# Mutating a minibinder against peptide-methionine (S)-S-oxide reductase

The target is peptide-methionine (S)-S-oxide reductase from Chlamydomonadales, possibly a single domain of it.

Target sequence: MPEASFAKLPGVVKTRVGYTGGSRPNPTYESVCAGDGHTEAMRVWFDPAIISYEDLLKQFFREHDPTQKSKCQYKSAVWYHSEAQRTALAAVMKELEGKYRVRLATTVDPAGDWWDAEEYHQKYIEKSMMRRGSAGWW

Starting binder sequence: DEEDEDEELSEEEQEEMRREMRRQAELLEELAARAGARGPKGELIIPLGKPSPRSFRAIMAILQRLFEALLRAAAS

Predicted starting complex, target first:
């Protein structure tokens, strides 16, 4: 039967770059740069049996200063997809705040609308690279 | 040196950084397929950050953690 066949399909770890967190539909790189309320973000799909959400969160917080406020385009933020994720995120943040005696500026929101940047943004980047410095890599 | 890590990259440098991120993401997808990882059951959404050498390394560190986890799973 099909479900047994699908149960054996290999999992896929995947990433996408895009925009989220704002309320305006159809953001572009230009509108986000102009401050339309969206954040430039990366969406990562992973297998939690291989690496935990908490471990990825700890890595994220280790790699930047989460006490600094920034404009919406670049702010420290995490968008969660479930109550379990919200609880795990809160626990990680509380641990970090206690350990380092700080208040994190990181925003925490449920995941909302997502707008992929890759198809549109990639075309502009590829054309720009062909016109400017990427020719030197050939 | 440390302050240079937070300076915003030029447009050309940002494009190079995004290309490298895309290349690493493609390698990650290929490795996951070869390792037989289950379909994505978890999802993380985090910011890219101001385009700087520091934020570029931050993203690569997260991808590296995923690479290492997949390699361990493939070896078992």
């Amino acid at each position: 039967m099909p479900e047994a066949s699908f149960a054996k399909l290999p999992g896929v770890v995947k990433t996408r770059v895009g925009y989220t967190g704002g309320s305006r539909p159809n953001p572009t790189y230009e509108s986000v740069c102009a401050g339309d309320g969206h954040t430039e973000a990366m969406r990562v799909w992973f297998d939690p049996a291989i690496i935990s959400y908490e471990d990825l969160l700890k890595q994220f917080f280790r790699e930047h200063d989460p006490t600094q406020k920034s404009k919406c385009q670049y702010k420290s933020a995490v968008w969660y997809h479930s109550e379990a994720q919200r609880t795990a995120l809160a626990a990680v943040m509380k641990e970090l705040e206690g350990k380092y005696r700080v208040r994190l500026a990181t925003t925490v929101d449920p995941a909302g609308d997502w707008w992929d940047a890759e198809e549109y943004h990639q075309k502009y980047i590829e054309k720009s690279m062909m016109r400017r410095g990427s020719a030197g890599w050939w | 040196d440390e302050e240079d890590e937070d300076e915003e990259l030029s447009e050309e440098e940002q494009e190079e950084m995004r290309r490298e991120m895309r290349r690493q993401a493609e390698l990650l997808e290929e490795l996951a397929a070869r390792a037989g990882a289950r379909g994505p059951k978890g999802e993380l959404i985090i910011p890219l950050g101001k385009p700087s050498p520091r934020s570029f390394r931050a993203i690569m560190a997260i991808l590296q953690r995923l690479f290492e986890a997949l390699l361990r799973a493939a070896a078992s």

All structures and changes in binding described here are computational predictions, and none has been confirmed by measurement.

Trial 1. Versus the starting design, the binder carrying Gly39→Glu and Pro40→Ala is predicted to bind better. Loop position 39 stays at the fringe of the interface, while position 40 keeps target Trp45 and exchanges Val12 for Phe46. Binder Leu70 also gains target Ile50. Removing proline's rigid ring may let the loop settle, but neither mutation is tested alone. Both are kept, and this design becomes the incumbent, the best so far.

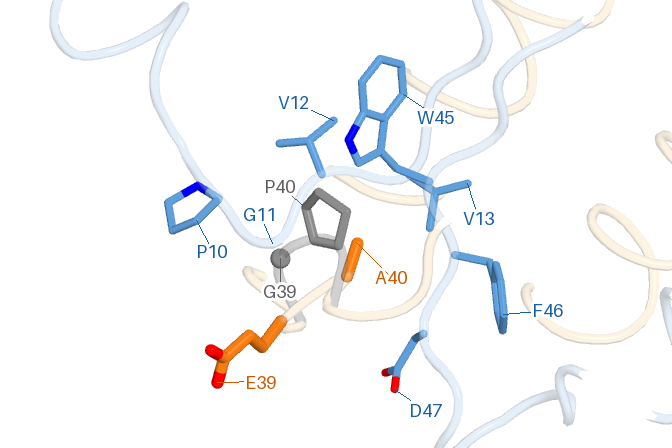
Gly39→Glu and Pro40→Ala, with old side chains gray, new ones orange, and target residues, including Val12, Trp45 and Phe46, blue. These views use one predicted model apiece and draw its polar contacts as dashes; the text follows the consensus of the predictions, so the two can differ.

Trial 2. The interaction made by the Gly42→Phe variant is predicted to lose strength against the incumbent. This strand position retains its backbone hydrogen bond to target Phe46, and the new ring rests against Phe46 and Pro48. Elsewhere, binder Ala25 loses target Thr15 and binder Ile45 loses target Trp114, suggesting that accommodating the ring disturbs the wider fit. Gly42 stays.

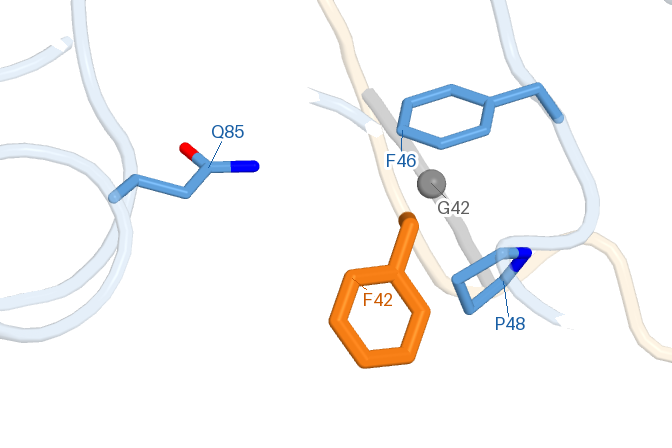
Gly42→Phe beside target Phe46, Pro48 and Gln85.

Trial 3. For the Glu43→Val variant, the predicted affinity improves. On the binder's strand, glutamate forms a salt bridge with target Arg43 and side-chain hydrogen bonds to Trp45 and His81. Valine gives these up but lies against all three residues, preserving the backbone bonds to target His81 and Gln85. Its preference for strands and lower cost of burial may outweigh the lost polar bonds. Val43 is carried forward.

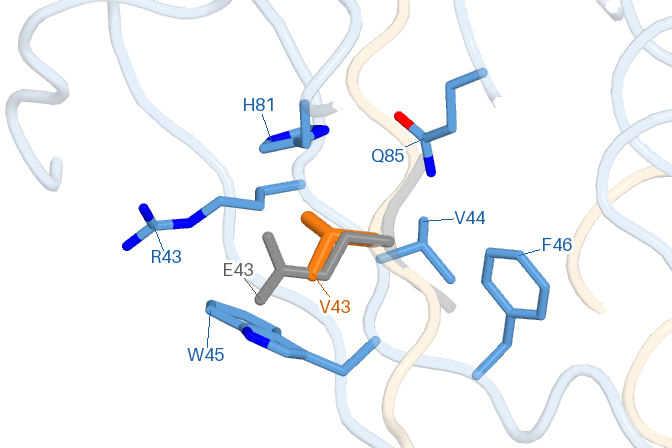
Glu43→Val among target Arg43, Trp45, His81 and Gln85.

Trial 4. What Gly49→Met and Ala69→Tyr do together is sharply reduce predicted binding. In the incumbent, loop residue Gly49 grazes target Glu40 and Tyr74, while Ala69, on the second helix, sits against target Ile50 and Ile51. The variant cannot be placed reliably on the target, so crowding by the larger side chains is only a conjecture. Neither is kept.

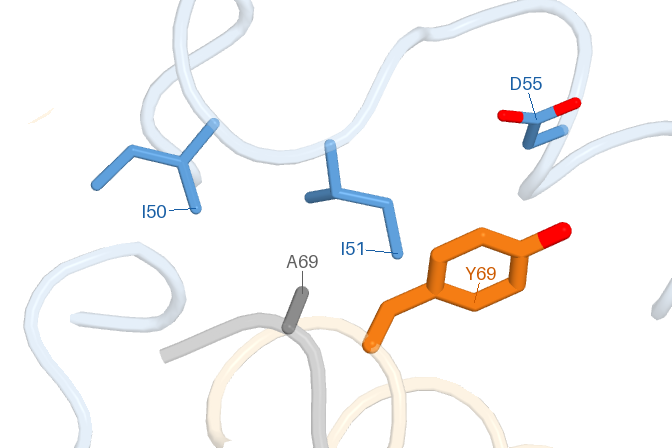
Ala69→Tyr near target Ile50, Ile51 and Asp55.

Trial 5. Versus the incumbent, the variant with Pro53→Ser and Leu70→Ala is predicted to bind far worse. Both lie in the second helix. Serine loses proline's contact with target Trp138, and position 70 trades target Ile50 for Leu9. The first helix also loses contacts with target Val13 and Ile125. Reduced hydrophobic surface at either position could be responsible, and both mutations are discarded.

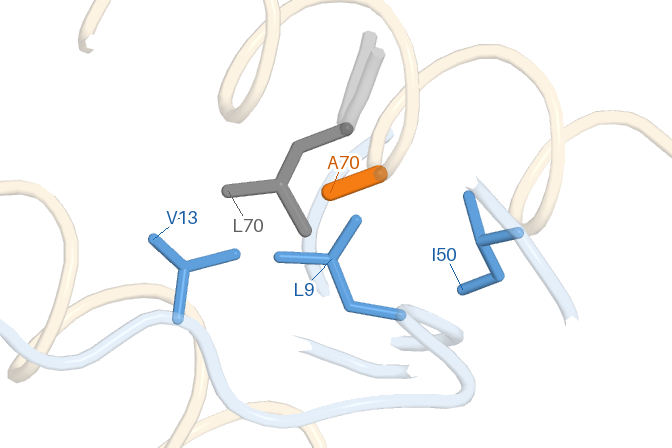
Leu70→Ala with target Leu9, Val13 and Ile50.

Trial 6. The modelled interaction of the Pro47→Lys variant loses much of the incumbent's strength. Proline ends the binder's strand, nestled among target Phe60, Lys75, Ser76 and Ala77. Lysine reaches target His64 and adds a backbone hydrogen bond to Ala77, but the binder shifts. A long, charged chain probably suits this partly nonpolar site less than a compact ring does. Pro47 stays.

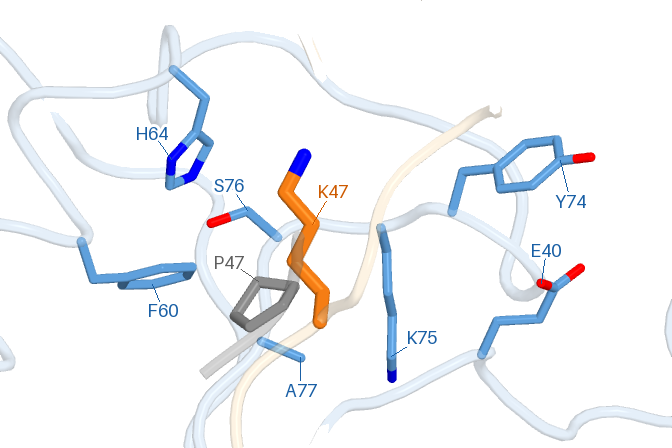
Pro47→Lys among target Phe60, His64, Lys75, Ser76 and Ala77.

Trial 7. For the variant with Glu29→Tyr and Gly42→Met, the computed affinity declines steeply. Glu29, on the first helix, touches target Lys14, hydrogen-bonds to the Thr15 backbone and forms a salt bridge with Arg16. Tyrosine merely brushes target Leu9. Met42 adds side-chain contacts with target Phe46, Pro48 and Tyr53, and the binder moves. Lost polar anchoring and added bulk may both contribute, and neither mutation is retained.

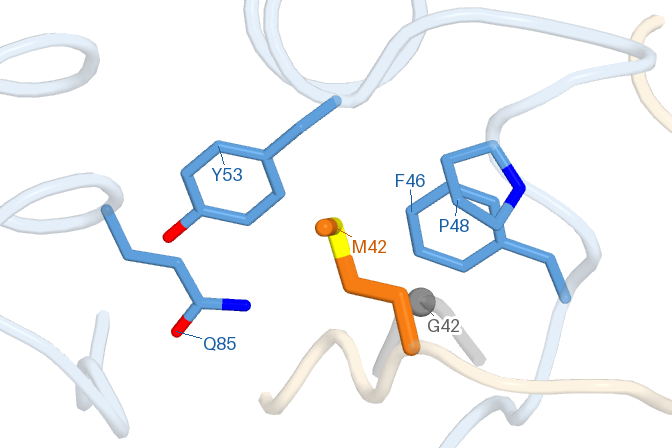
Gly42→Met beside target Phe46, Pro48 and Tyr53.

Trial 8. The effect of Gly42→Glu with Ile45→Ala is to reduce predicted binding greatly. Strand residue Ile45 lies among target Arg43, Trp79, His81 and Trp114, of which alanine keeps only Trp79. Glu42 gains a hydrogen bond to target Gln85, but the binder is repositioned. Emptying a largely aromatic pocket is a plausible cost, though it cannot be separated from replacing Gly42. Both are dropped.

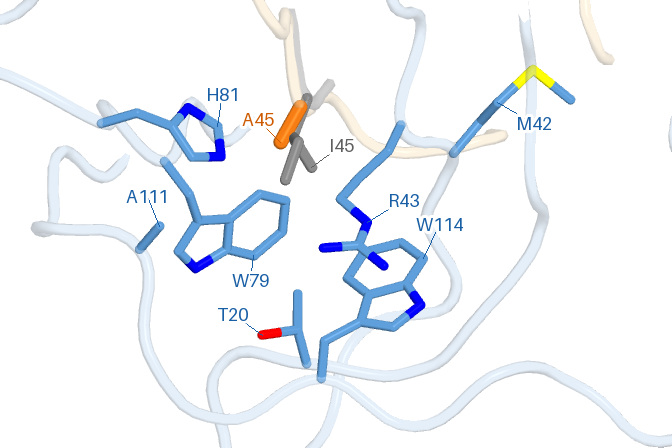
Ile45→Ala among target Arg43, Trp79, His81 and Trp114.

Trial 9. Versus the incumbent, Glu16→Phe is expected to bind far worse. This first-helix glutamate only skims target Ala135, and phenylalanine finds no lasting partner on the target. The contacts do not explain so large a loss. Glu16 stays.

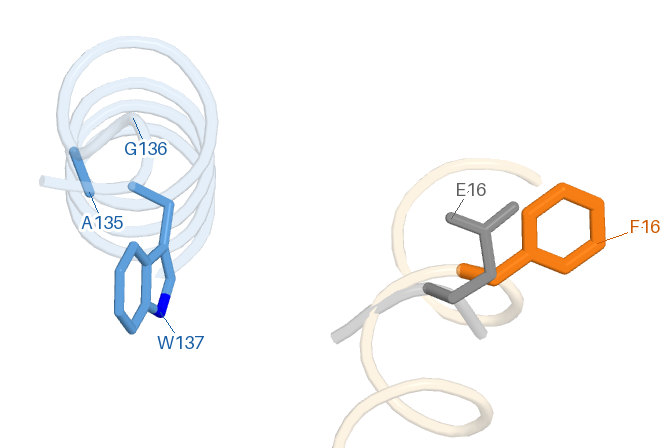
Glu16→Phe with target Ala135, Gly136 and Trp137.

Trial 10. The interaction made by the Ile62→Leu variant is computed to weaken relative to the incumbent. From the second helix, isoleucine meets target Gln59 and Phe60, whereas leucine meets Leu56 and Gln59. Since the two side chains match in size and are similarly hydrophobic, isoleucine's branching near the backbone probably gives the better fit. Ile62 stays.

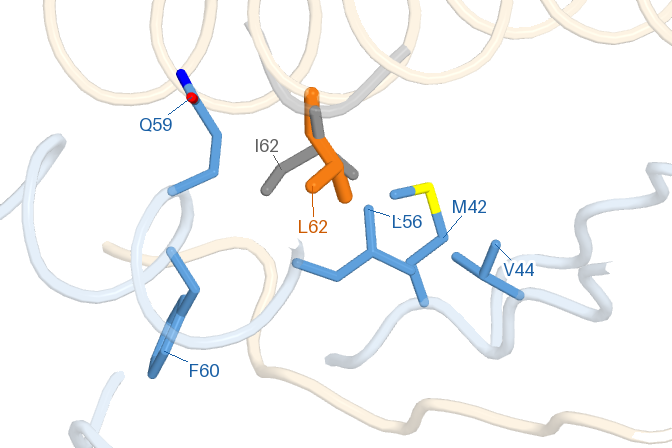
Ile62→Leu beside target Leu56, Gln59 and Phe60.

Trial 11. For the variant with Val43→Glu and Pro51→Met, the predicted affinity falls markedly. Glu43 recovers its salt bridge with target Arg43, but loop position 51 loses target Tyr74, and binder Leu44 loses target Phe46. Trial 3 already favors valine over glutamate, and removing proline from an aromatic partner may add to the penalty. The incumbent stands.

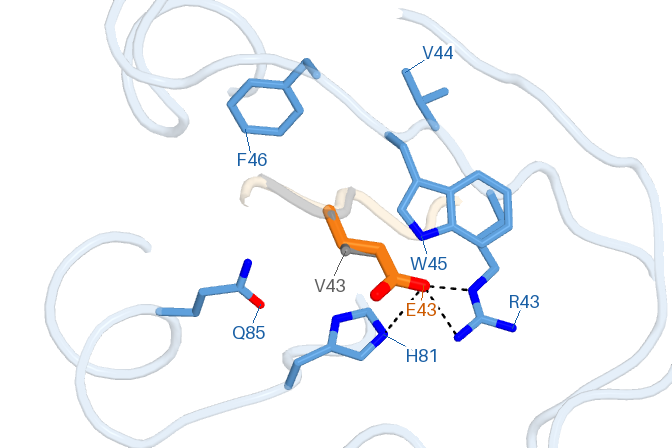
Val43→Glu among target Arg43, Trp45, His81 and Gln85.

Trial 12. What Glu15→Met and Ala69→Met do is reduce modelled binding. On the first helix, position 15 keeps target Tyr124 but exchanges Ile125 for Ser128. Met69 reaches the same target residues as alanine, Ile50 and Ile51, so its length brings no new partner. Binder Arg18 gains a hydrogen bond to target His121, while binder Ala32 loses target Val13. These mixed changes single out neither mutation, and both are set aside.

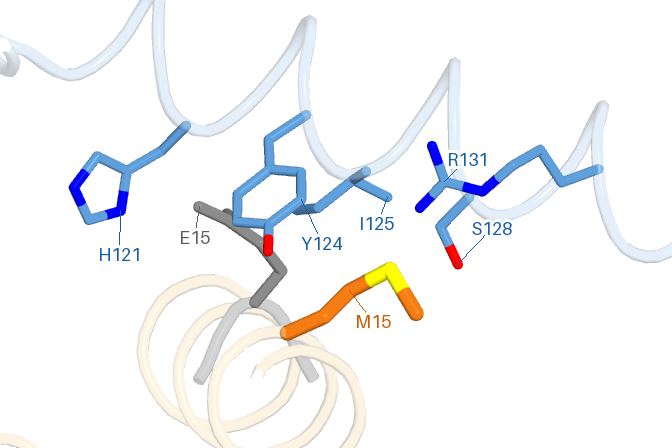
Glu15→Met near target Tyr124, Ile125 and Ser128.

Trial 13. Versus the incumbent, the variant with Arg18→Tyr and Glu29→Leu is predicted to bind worse. First-helix position 18 touches target His121 with either side chain. Leu29, however, gives up glutamate's links to target Lys14, Thr15 and Arg16 and scarcely reaches Val13. As in trial 7, losing the carboxylate is a likely cost, although again it is not isolated. Neither mutation is kept.

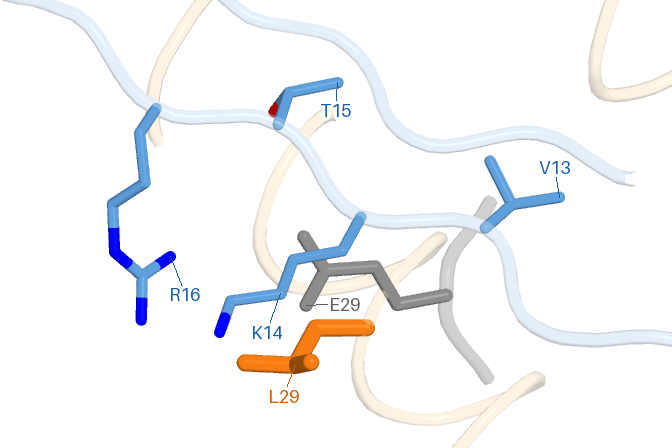
Glu29→Leu beside target Val13, Lys14, Thr15 and Arg16.

Trial 14. The interaction made by the variant with Ala40→Gln and Ile45→Val is predicted to lose considerable strength. In the incumbent, Ala40 makes a backbone hydrogen bond to target Gly11 and touches Val13. Glutamine loses both, bonding instead to the target's Val12 backbone. Val45, a carbon shorter than isoleucine, no longer reaches target Trp114, and the binder shifts. An overfilled loop site or an underfilled pocket could explain this. Both mutations are rejected.

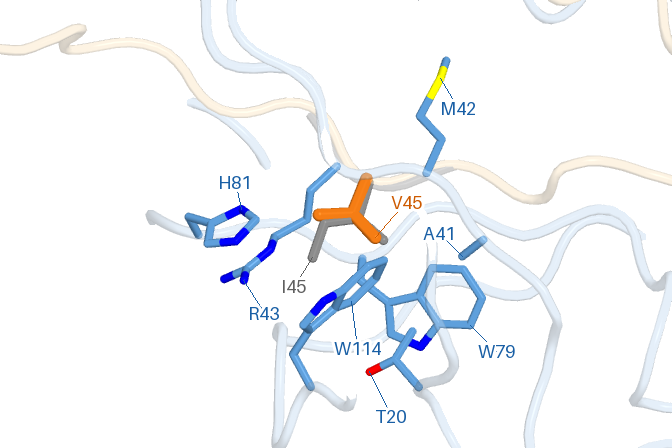
Ile45→Val among target Arg43, Trp79, His81 and Trp114.

Trial 15. For the variant with Ala25→Met and Ser52→Thr, the computed affinity improves. On the first helix, alanine touches only target Thr15, whereas flexible methionine extends along the target strand over Thr15, Arg16 and Val17. Loop position 52 has no persistent target contact before or after. The contacts point to Met25, but an indirect contribution from Thr52 remains possible. Both enter the incumbent.

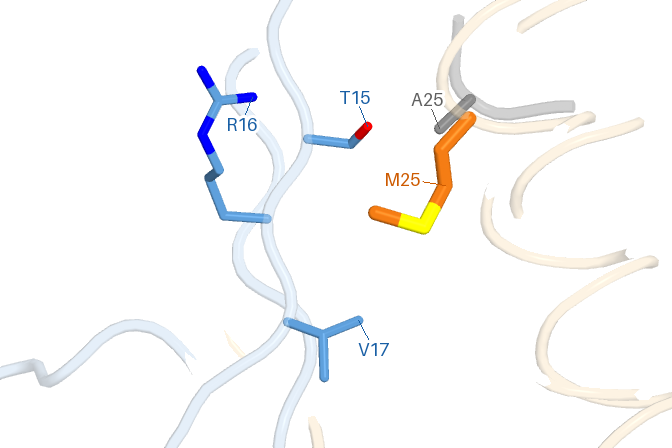
Ala25→Met alongside target Thr15, Arg16 and Val17.

Trial 16. The effect of Ile46→Val with Gly49→Gln is to cut predicted binding severely. Val46 preserves the strand's backbone bond to target Met42 and its contact with Phe60, and Gln49 adds a hydrogen bond to target His64. However, binder Ile45 loses its backbone bond to target Trp79, and binder Glu29 loses a hydrogen bond to target Thr15. Either mutation may disturb the strand's pairing, and neither is retained.

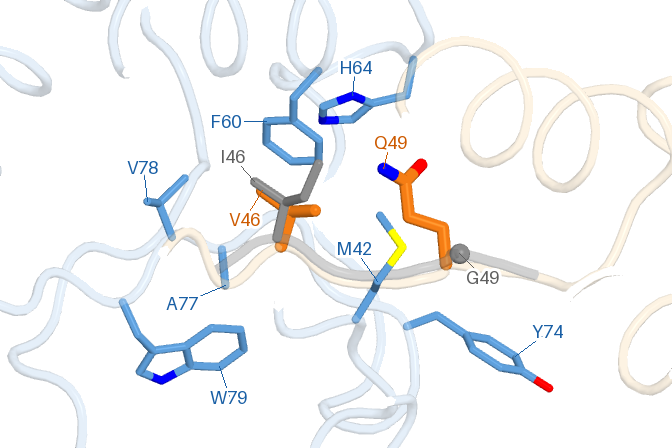
Ile46→Val and Gly49→Gln with target Met42, Phe60, His64 and Trp79.

Trial 17. Versus the incumbent, the variant with Glu29→Arg and Ile62→Met is expected to bind far worse. Arginine replaces the salt bridge to target Arg16 with a close approach of like charges. Met62 keeps target Gln59 and Phe60 but exchanges Met42, which isoleucine touches in this incumbent, for Leu56. Repulsion and altered helix packing may both contribute. Both mutations are discarded.

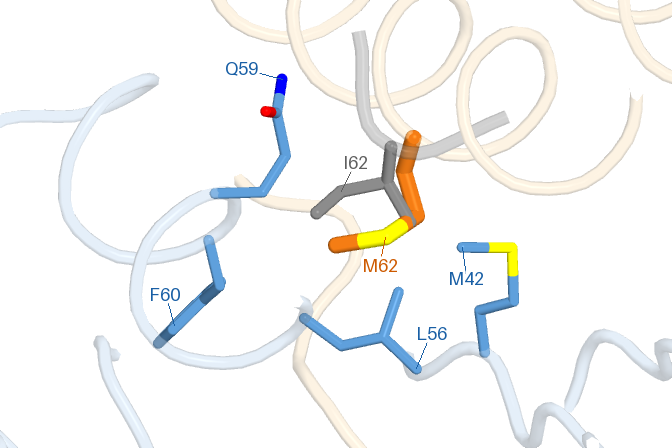
Ile62→Met among target Met42, Leu56, Gln59 and Phe60.

The best design overall is the one from trial 15, carrying Ala25→Met, Gly39→Glu, Pro40→Ala, Glu43→Val and Ser52→Thr. It is predicted to bind far better than the starting design, and its interface is modelled with confidence.

Final binder sequence: DEEDEDEELSEEEQEEMRREMRRQMELLEELAARAGAREAKGVLIIPLGKPTPRSFRAIMAILQRLFEALLRAAAS

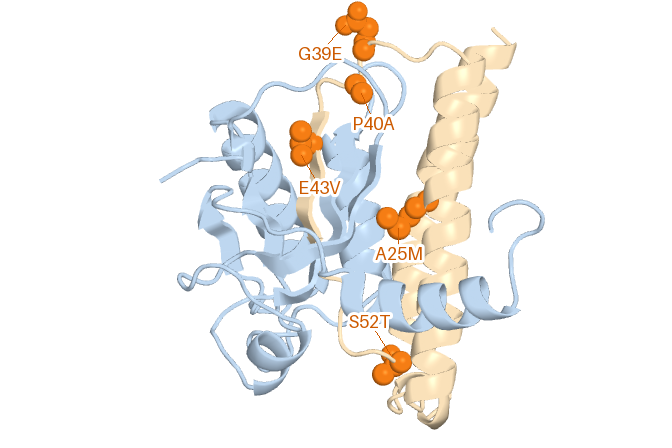
The final complex, with the target pale blue, the binder pale orange and side chains that differ from the start as orange spheres.

For this target, the predictions favor a binder whose residues 40 to 48 form backbone hydrogen bonds with the target and present closely fitted nonpolar side chains. That means small residues at 40 and 42, valine at 43, a full-sized isoleucine at 45 against target Trp79 and Trp114, and proline at 47. Binder Leu44 and Ile46 extend this hydrophobic surface toward target Leu56 and Phe60.

On the helices, the predictions favor isoleucine at 62. Less certainly, because the evidence comes from paired mutations, they favor methionine at 25, glutamate at 29 opposite target Arg16, and alanine at 69 and leucine at 70 against target Ile50, with the binder's Gly49 and Pro51 left in the loop. They disfavor bulk at 42, lysine at 47 and phenylalanine at 16, and probably also a shorter side chain at 45 or loss of the negative charge at 29. A new contact or hydrogen bond tends not to improve predicted binding when it comes at the expense of the existing fit.